# Substitutions at a minibinder's interface with an EIIA protein

The target was the ascorbate-specific PTS system EIIA component from unclassified Anaerolineae.

Target sequence: MVLRKPDAKASSLSSMLTKETIKLGVRARDWRDAVREAGRLLVDSGGAEERYIEAMIAMVEEIGPYIVIAPGVALPHARPEDGVKRPCLSLLMLDPAIGFGNEHNDPVSLVIAFGAPESQKHLDALRDVARLLEDSERLERLRSAASADEVLEVVSAARY

Starting binder sequence: MPEELTPEEFAAALDAIRRGEGDEDLLLRGLAFVEAAMFDKIYDPERLREAYQAVIEALRRHRQ

Structure prediction before any mutation:
């Protein structure tokens, strides 16, 4: 039996993101609302349990907005043990951008939440998102995407 | 994974990372250390945030 798979190593993000976990043009009242919306997409896709949403919020409340890792970009996540069922990723584009309280990178318009059920996949996802954000051309295409299909095209093209 | 860092090893790693020195394995192990410390609430939140940002920025810039 032949598995119909994309390029295995270069496609970790593209295998975690689907049209059902992408929302564009989202209006959030505050950062908690944005994290809940992004986490809801993970839960509804079967990737995480409800408690994962609250775990992600708790991390920011306890540590501060460390998850705002680049200008305009937040990466909410919590522990694998906090209710992740399978590798999953959601992408929320906010309009208008909102403050997370990060002195250097606010306001945030792009929220990428993720979960992985084990430590290595967790670190791999962090690495892959970090690389996506360093590609300024790809990031600009992502910010200007008009549809979930366009978002998926941009993320898929990031493979190496 | 024999890649767990002690606090002393992490301090040295963080110094190297801030100088732009570190391969991907060191960056990922450093990231794992900071996140574990955050989850366990072991260190000052401000210092953890600063360390996290340093490792993440290095990871973003890292060439393979």
């Amino acid at each position: 039996m032949v598995l119909r798979k994309p390029d295995a190593k270069a496609s970790s993000l593209s295998s975690m993101l689907t049209k059902e976990t992408i929302k564009l043009g989202v209006r959030a009242r505050d950062w908690r609302d944005a994290v809940r919306e992004a986490g809801r997409l993970l839960v509804d896709s079967g990737g995480a349990e409800e408690r994962y949403i609250e775990a992600m919020i708790a991390m920011v409340e306890e540590i501060g907005p460390y998850i705002v890792i680049a200008p305009g970009v937040a990466l909410p996540h919590a522990r694998p043990e906090d209710g992740v069922k399978r590798p999953c990723l959601s992408l929320l584009m906010l309009d208008p951008a909102i403050g997370f309280g990060n002195e250097h990178n606010d306001p945030v318009s792009l929220v990428i939440a993720f979960g992985a059920p084990e430590s290595q996949k967790h670190l791999d996802a962090l690495r892959d998102v970090a690389r996506l954000l360093e590609d300024s051309e790809r990031l600009e295409r992502l910010r200007s995407a008009a549809s979930a299909d366009e978002v998926l095209e941009v993320v898929s093209a990031a493979r190496y | 994974m024999p890649e767990e860092l002690t606090p002393e090893e992490f301090a040295a790693a963080l110094d190297a990372i801030r100088r732009g020195e570190g391969d991907e394995d060191l960056l990922l192990r450093g990231l794992a250390f900071v996140e574990a410390a955050m989850f366990d609430k072991i260190y000052d939140p401000e210092r953890l945030r600063e360390a996290y940002q340093a490792v993440i920025e290095a990871l973003r810039r890292h060439r393979q």

All structures and binding outcomes here were predicted by computer, not measured.

## The edges of the interface

The first mutant combined binder substitutions L28Y and K41E and ranked far lower than the starting design, which remained the baseline. L28 had grazed target L123 and R127, and K41 had formed a salt bridge with target E62. The mutant could not be placed reliably. Repulsion between the two glutamates may have contributed, but so may the bulkier tyrosine.

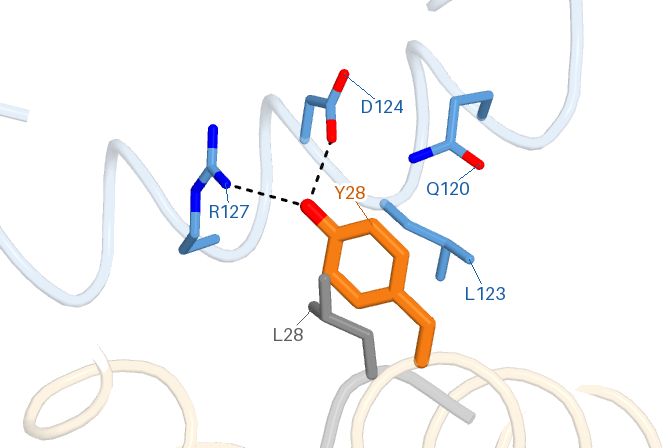
Binder L28Y near target Q120, L123, D124 and R127, with the old side chain gray, the new one orange and target residues blue. Only one of the repeated predictions is pictured each time, with dashes for its possible hydrogen bonds; some don't hold up in repeat predictions, and the text doesn't count them.

L59E, in helix 3, made predicted binding much weaker. The leucine had rested against target R127 and A130, and the mutant had no dependable pose. Despite the nearby arginine, this spot probably suited a nonpolar side chain better than an acid.

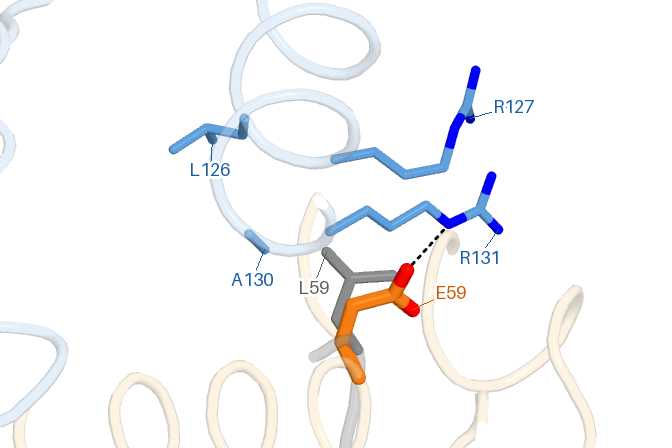
Binder L59E beside target L126, R127, A130 and R131.

F39E, in helix 2, left the ranking about level and was not kept. The ring had lain against target M59, A78 and R79, whereas glutamate contacted only R79, forming a salt bridge. Charge pairing seemed to offset the lost packing.

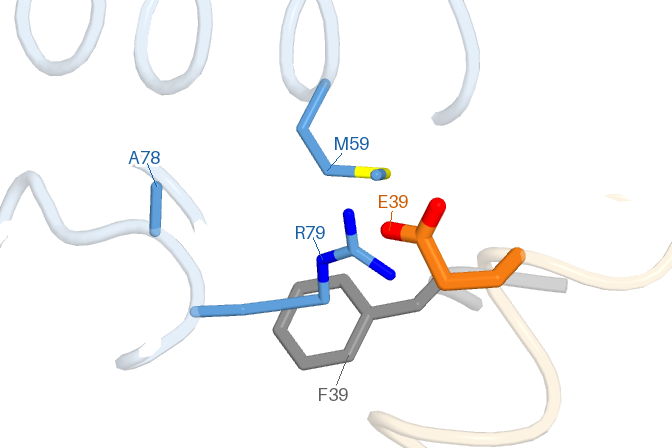
Binder F39E with target M59, A78 and R79.

For R49K, in helix 3, the predicted effect was negative. Lysine preserved the charge and the packing against target I63, G64 and Y66, but lost arginine's hydrogen bond to the I63 backbone. A long, charged chain may have been harder to accommodate here without that bond.

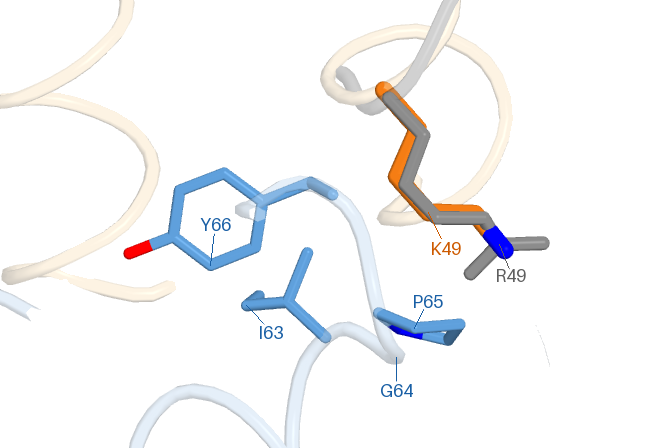
Binder R49K next to target I63, G64, P65 and Y66.

K41Y, in the loop after helix 2, ranked lower. Tyrosine leaned on target E62 and I63 but could not reproduce lysine's salt bridge to E62, suggesting that the charge pair was worth more than the added packing.

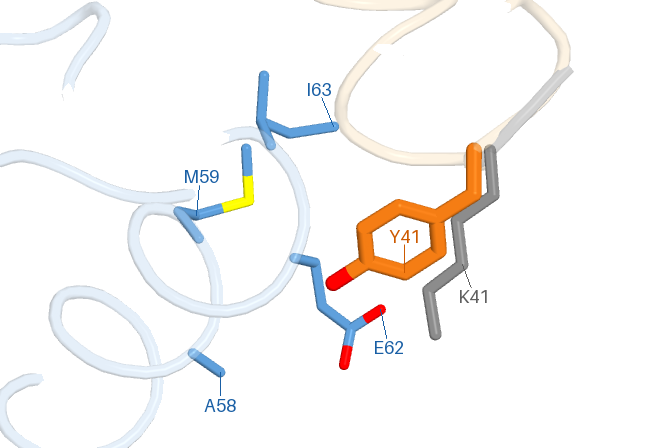
Binder K41Y with target A58, M59, E62 and I63.

## The target's histidines and their surroundings

Together, E35Y, M38L and Q53N had a strongly negative predicted effect. Binder E35 had hydrogen-bonded to target H77 and H122, M38 had contacted target I63 and Y66, and Q53 had lacked a steady partner. No reliable complex emerged. Removing a carboxylate that served both histidines was a plausible cause, though not one tested alone.

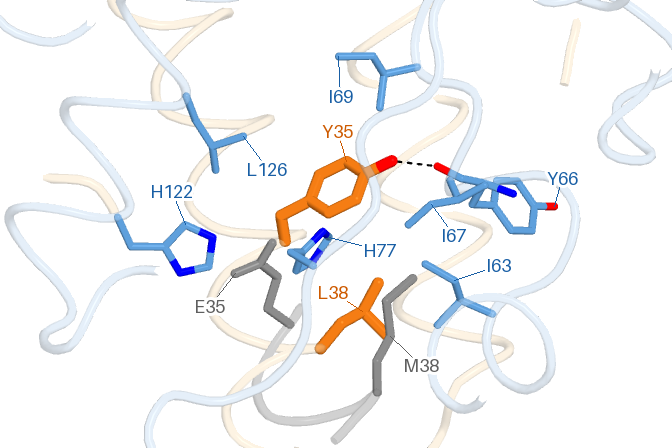
Binder E35Y and M38L amid target I63, Y66, H77 and H122.

The mutant carrying E24M, E35Y and L59F ranked far lower. It removed the glutamate that paired with target R127 and R131, replaced the histidines' partner, and enlarged the side chain against target A130. Its placement was uncertain, and although E35Y recurred, any of the three could have contributed.

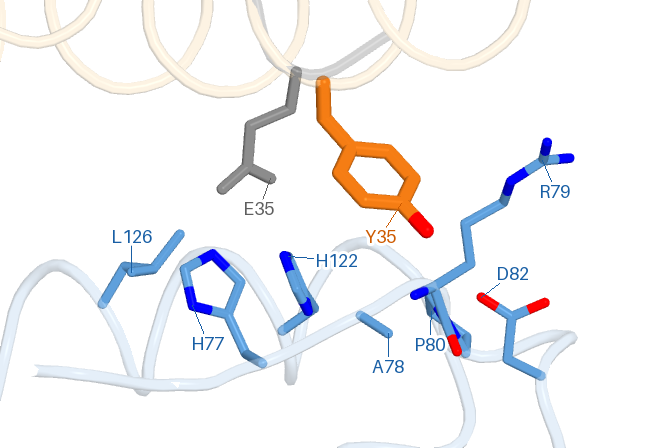
Binder E35Y laid onto the earlier design's pose, near target H77, H122 and L126.

With Y52D, predicted binding was much weaker. This helix 3 tyrosine had packed against target Y66 and hydrogen-bonded to target H77. The mutant found no convincing pose, probably because a short, charged aspartate could not fill the ring's space and would be costly to bury.

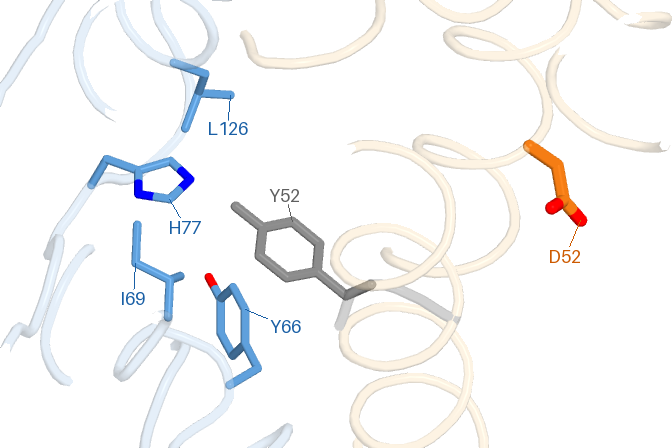
Binder Y52D laid onto the earlier design's pose, with target Y66, I69, H77 and L126.

## The target's arginine-bearing helix and the loop around Y66

Combining E24H, L31F and R49Q gave a large negative predicted effect. The original residues had supplied, respectively, salt bridges to target R127 and R131, nonpolar contact with target L123 and L126, and a hydrogen bond to the target's I63 backbone. The mutant's contacts were unresolved, and the three effects could not be separated.

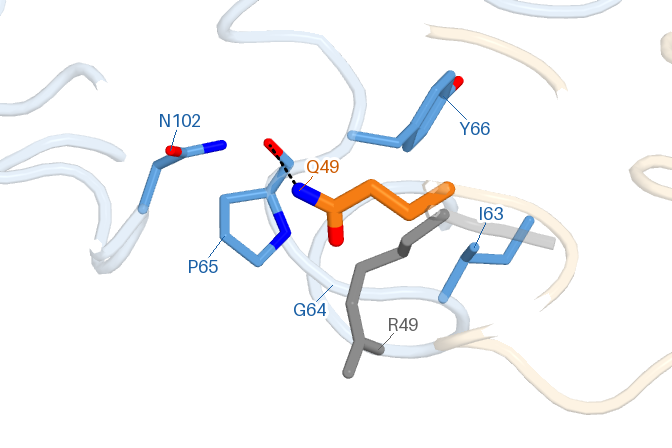
Binder R49Q near target I63, Y66 and N102.

A mutant with K41G, R49Y and Q64M ranked lower. Glycine gave up the salt bridge to target E62, and M64 lost a glancing contact with target R131. Y49 lay along target I63 through Y66 and hydrogen-bonded to N102, while binder Q53 gained a bond to the Y66 backbone. Binder R60, however, lost its bond to the target's I69 backbone and its salt bridge to E134. The losses apparently outweighed the gains.

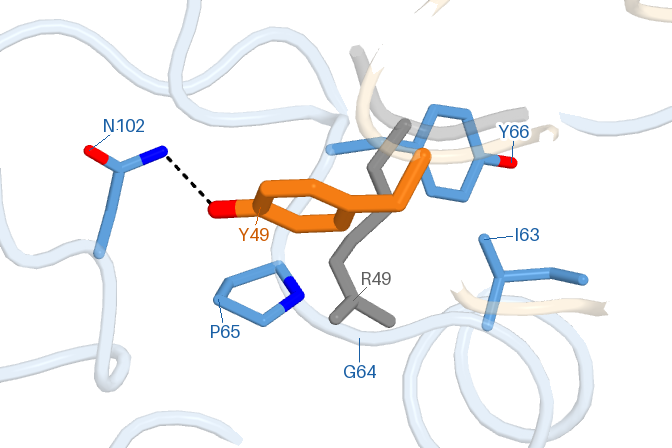
Binder R49Y alongside target I63, G64, P65, Y66 and N102.

H62N, near the binder's C-terminus, was neutral in the prediction and was not retained. Histidine had made no lasting contact, while asparagine hydrogen-bonded to target R131 through both backbone and side chain. Such bonds on a presumably exposed tail may offer little over bonds to water.

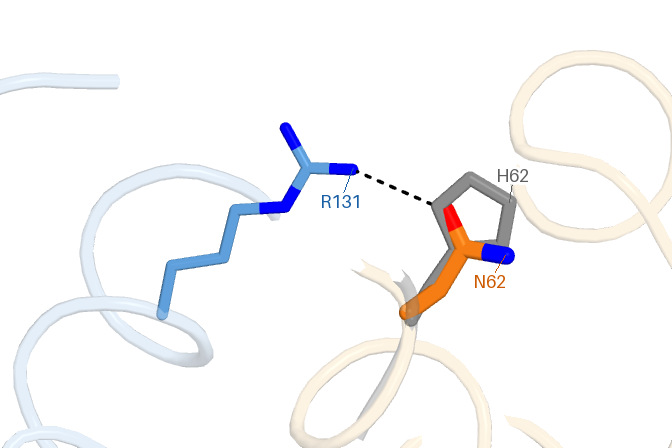
Binder H62N with target R131.

Predicted binding became far weaker with A32W, E35H and R49E. A large ring replaced the alanine against target L123, the target histidines lost their carboxylate partner, and the charge beside target I63 was reversed. Crowding or mismatched polar groups could explain this, but no trustworthy pose was available to tell.

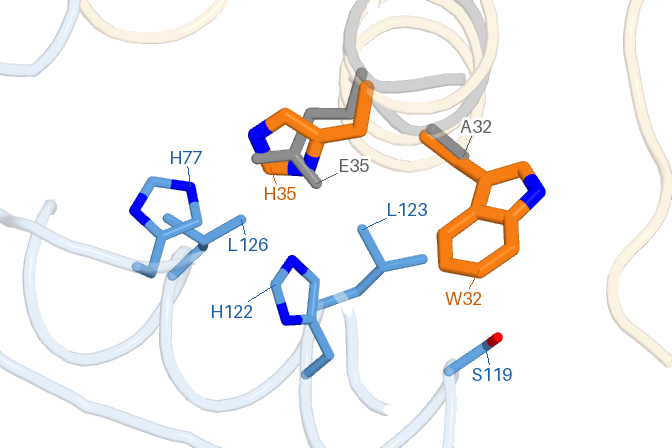
Binder E35H and A32W laid onto the earlier design's pose, near target H77, H122 and L123.

The pair E24Q and L31K ranked far below the baseline, still the starting design. Glutamine removed the charge facing target R127 and R131, and lysine introduced one where leucine had met target L123 and L126. Either could have been costly, and the model settled on no clear arrangement.

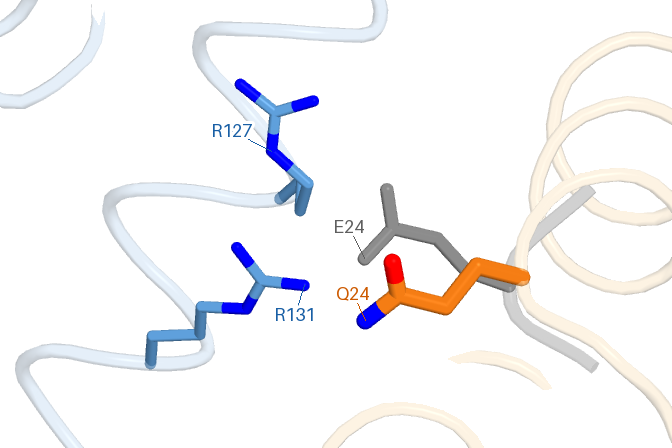
Binder E24Q laid onto the earlier design's pose, facing target R127 and R131.

## The nonpolar patch around target I69 and its flanks

I56Y, in helix 3, made predicted binding stronger and became the baseline. Isoleucine had reached only target I69. Tyrosine also met L75, L126 and A130 and hydrogen-bonded to the backbones of the last two, so it probably filled the patch better while anchoring its hydroxyl.

Elsewhere, binder Q53 gained bonds to the target backbone at Y66 and V68, and binder R49 shifted its packing from target I63 to P65. Binder E24 lost its salt bridge to target R127, and binder A32 its contact with target L123.

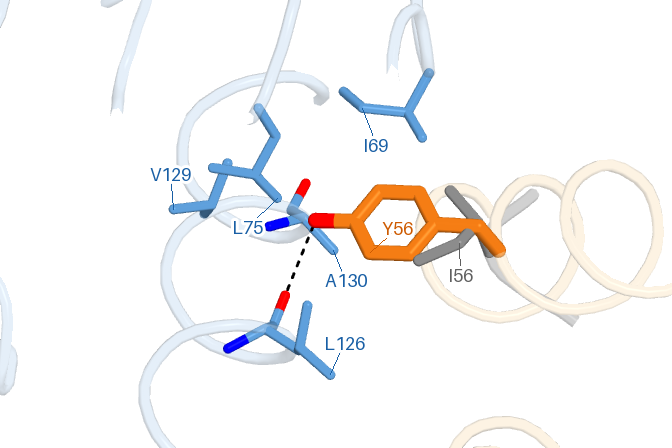
Binder I56Y among target I69, L75, L126, V129 and A130.

Adding F39W and Q64R had a positive predicted effect, and both were carried forward. Tryptophan kept target M59 and R79 and exchanged A78 for P80, while binder E35 gained packing against target H122. R64 sat near the like-charged target R131. That made the broader ring the likelier contributor, although neither substitution was tested alone.

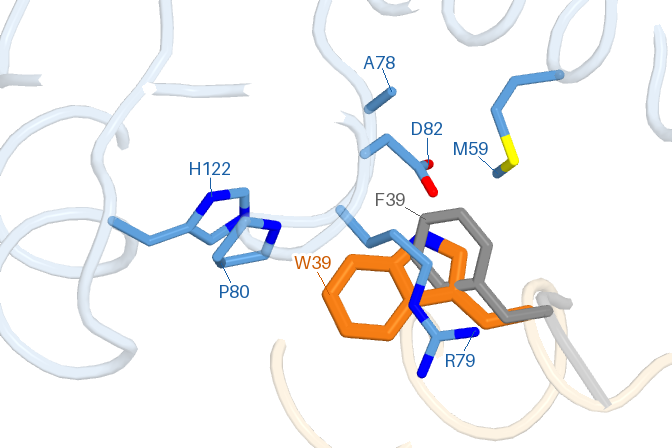
Binder F39W with target M59, A78, R79, P80 and H122.

R49A ranked higher and joined the baseline. Alanine only brushed target I63 and Y66, giving up arginine's packing and its hydrogen bond to the target backbone. Meanwhile binder W39 reached target H122, and binder R60 bonded to the backbone of target L133. Unlike the earlier lysine, alanine removed both bulk and charge, which may have let the interface settle better with Y56 and W39 in place.

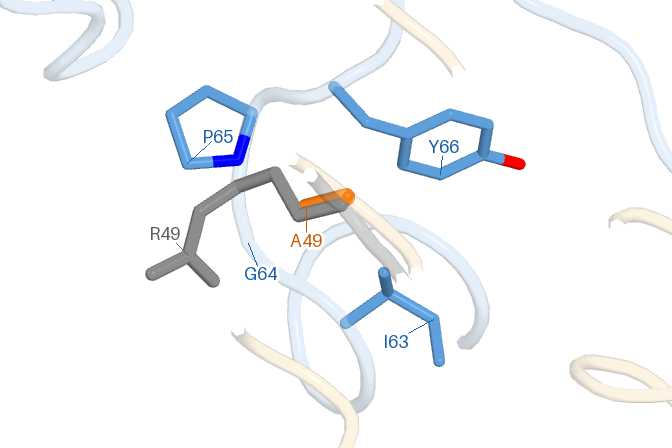
Binder R49A beside target I63, G64, P65 and Y66.

## Behind and along the binding face

I17V, in helix 1, ranked far lower and was discarded. Neither residue made steady contact with the target. Elsewhere, binder A32 lay out of contact with target L123, binder R60 lost its bond to target L133, and binder R64 moved away from target R131. These shifts did not readily explain so large a drop, which may have reflected altered packing within the binder.

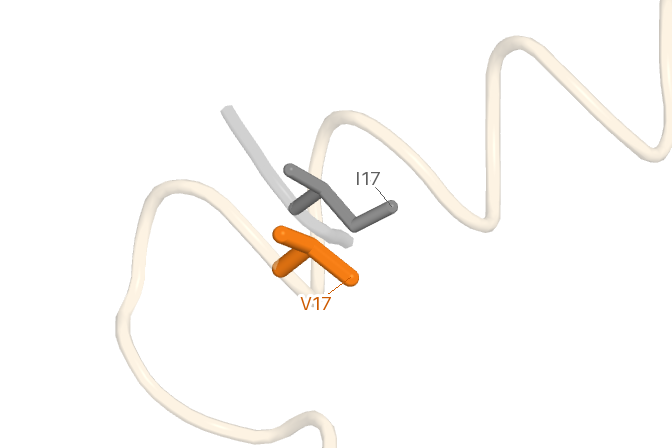
Binder I17V, with no target residue close enough to be drawn.

With P2L, G30A and Y52F, predicted binding was stronger, and all three were kept. L2 only skimmed target L123, where proline had packed, and position 30 had no steady target contact before or after. F52 retained packing against target Y66 and I69 but lost the hydrogen bond to H77. The contacts did not explain the gain, though alanine may have steadied helix 2. Set beside Y52D, this suggested that the ring mattered more than its hydroxyl.

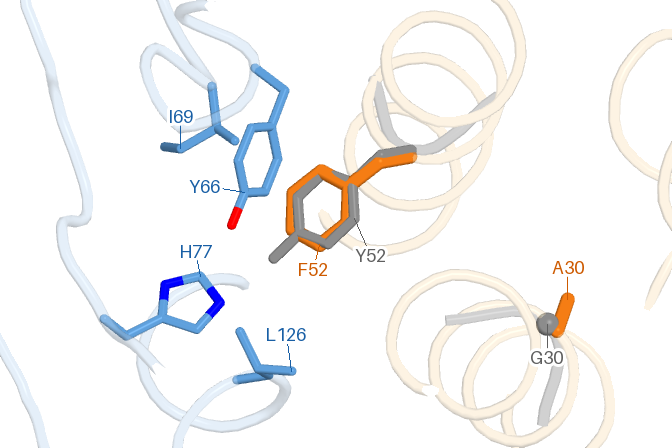
Binder Y52F and G30A, with target Y66, I69, H77 and L126.

## The interface as a whole

The best design carried P2L, G30A, F39W, R49A, Y52F, I56Y and Q64R. It ranked far higher than the start, with a confidently predicted interface.

Final binder sequence: MLEELTPEEFAAALDAIRRGEGDEDLLLRALAFVEAAMWDKIYDPERLAEAFQAVYEALRRHRR

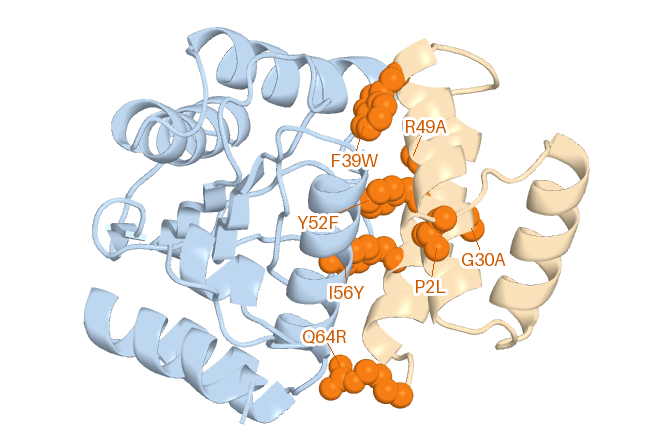
The whole final complex, with the target pale blue, the binder pale orange and side chains that differ from the start as orange spheres.

The predictions favored an aromatic binding face: tyrosine at binder position 56 for the target's I69, L75, L126 and A130 patch, a ring at 52 against target Y66, and probably tryptophan at 39 against target M59, R79 and P80. Nonpolar binder residues A32, M38 and L59 added packing, Q53 bonded to the target backbone, and alanine was preferred at 49 once Y56 and W39 were present.

They also favored keeping binder K41 opposite target E62 and, on evidence from combined substitutions only, binder E35 between target H77 and H122 and binder E24 beside the target's R127 and R131. They argued against acids at binder positions 52 and 59, lysine at 49, and shortening I17, even though that side chain had no steady contact with the target.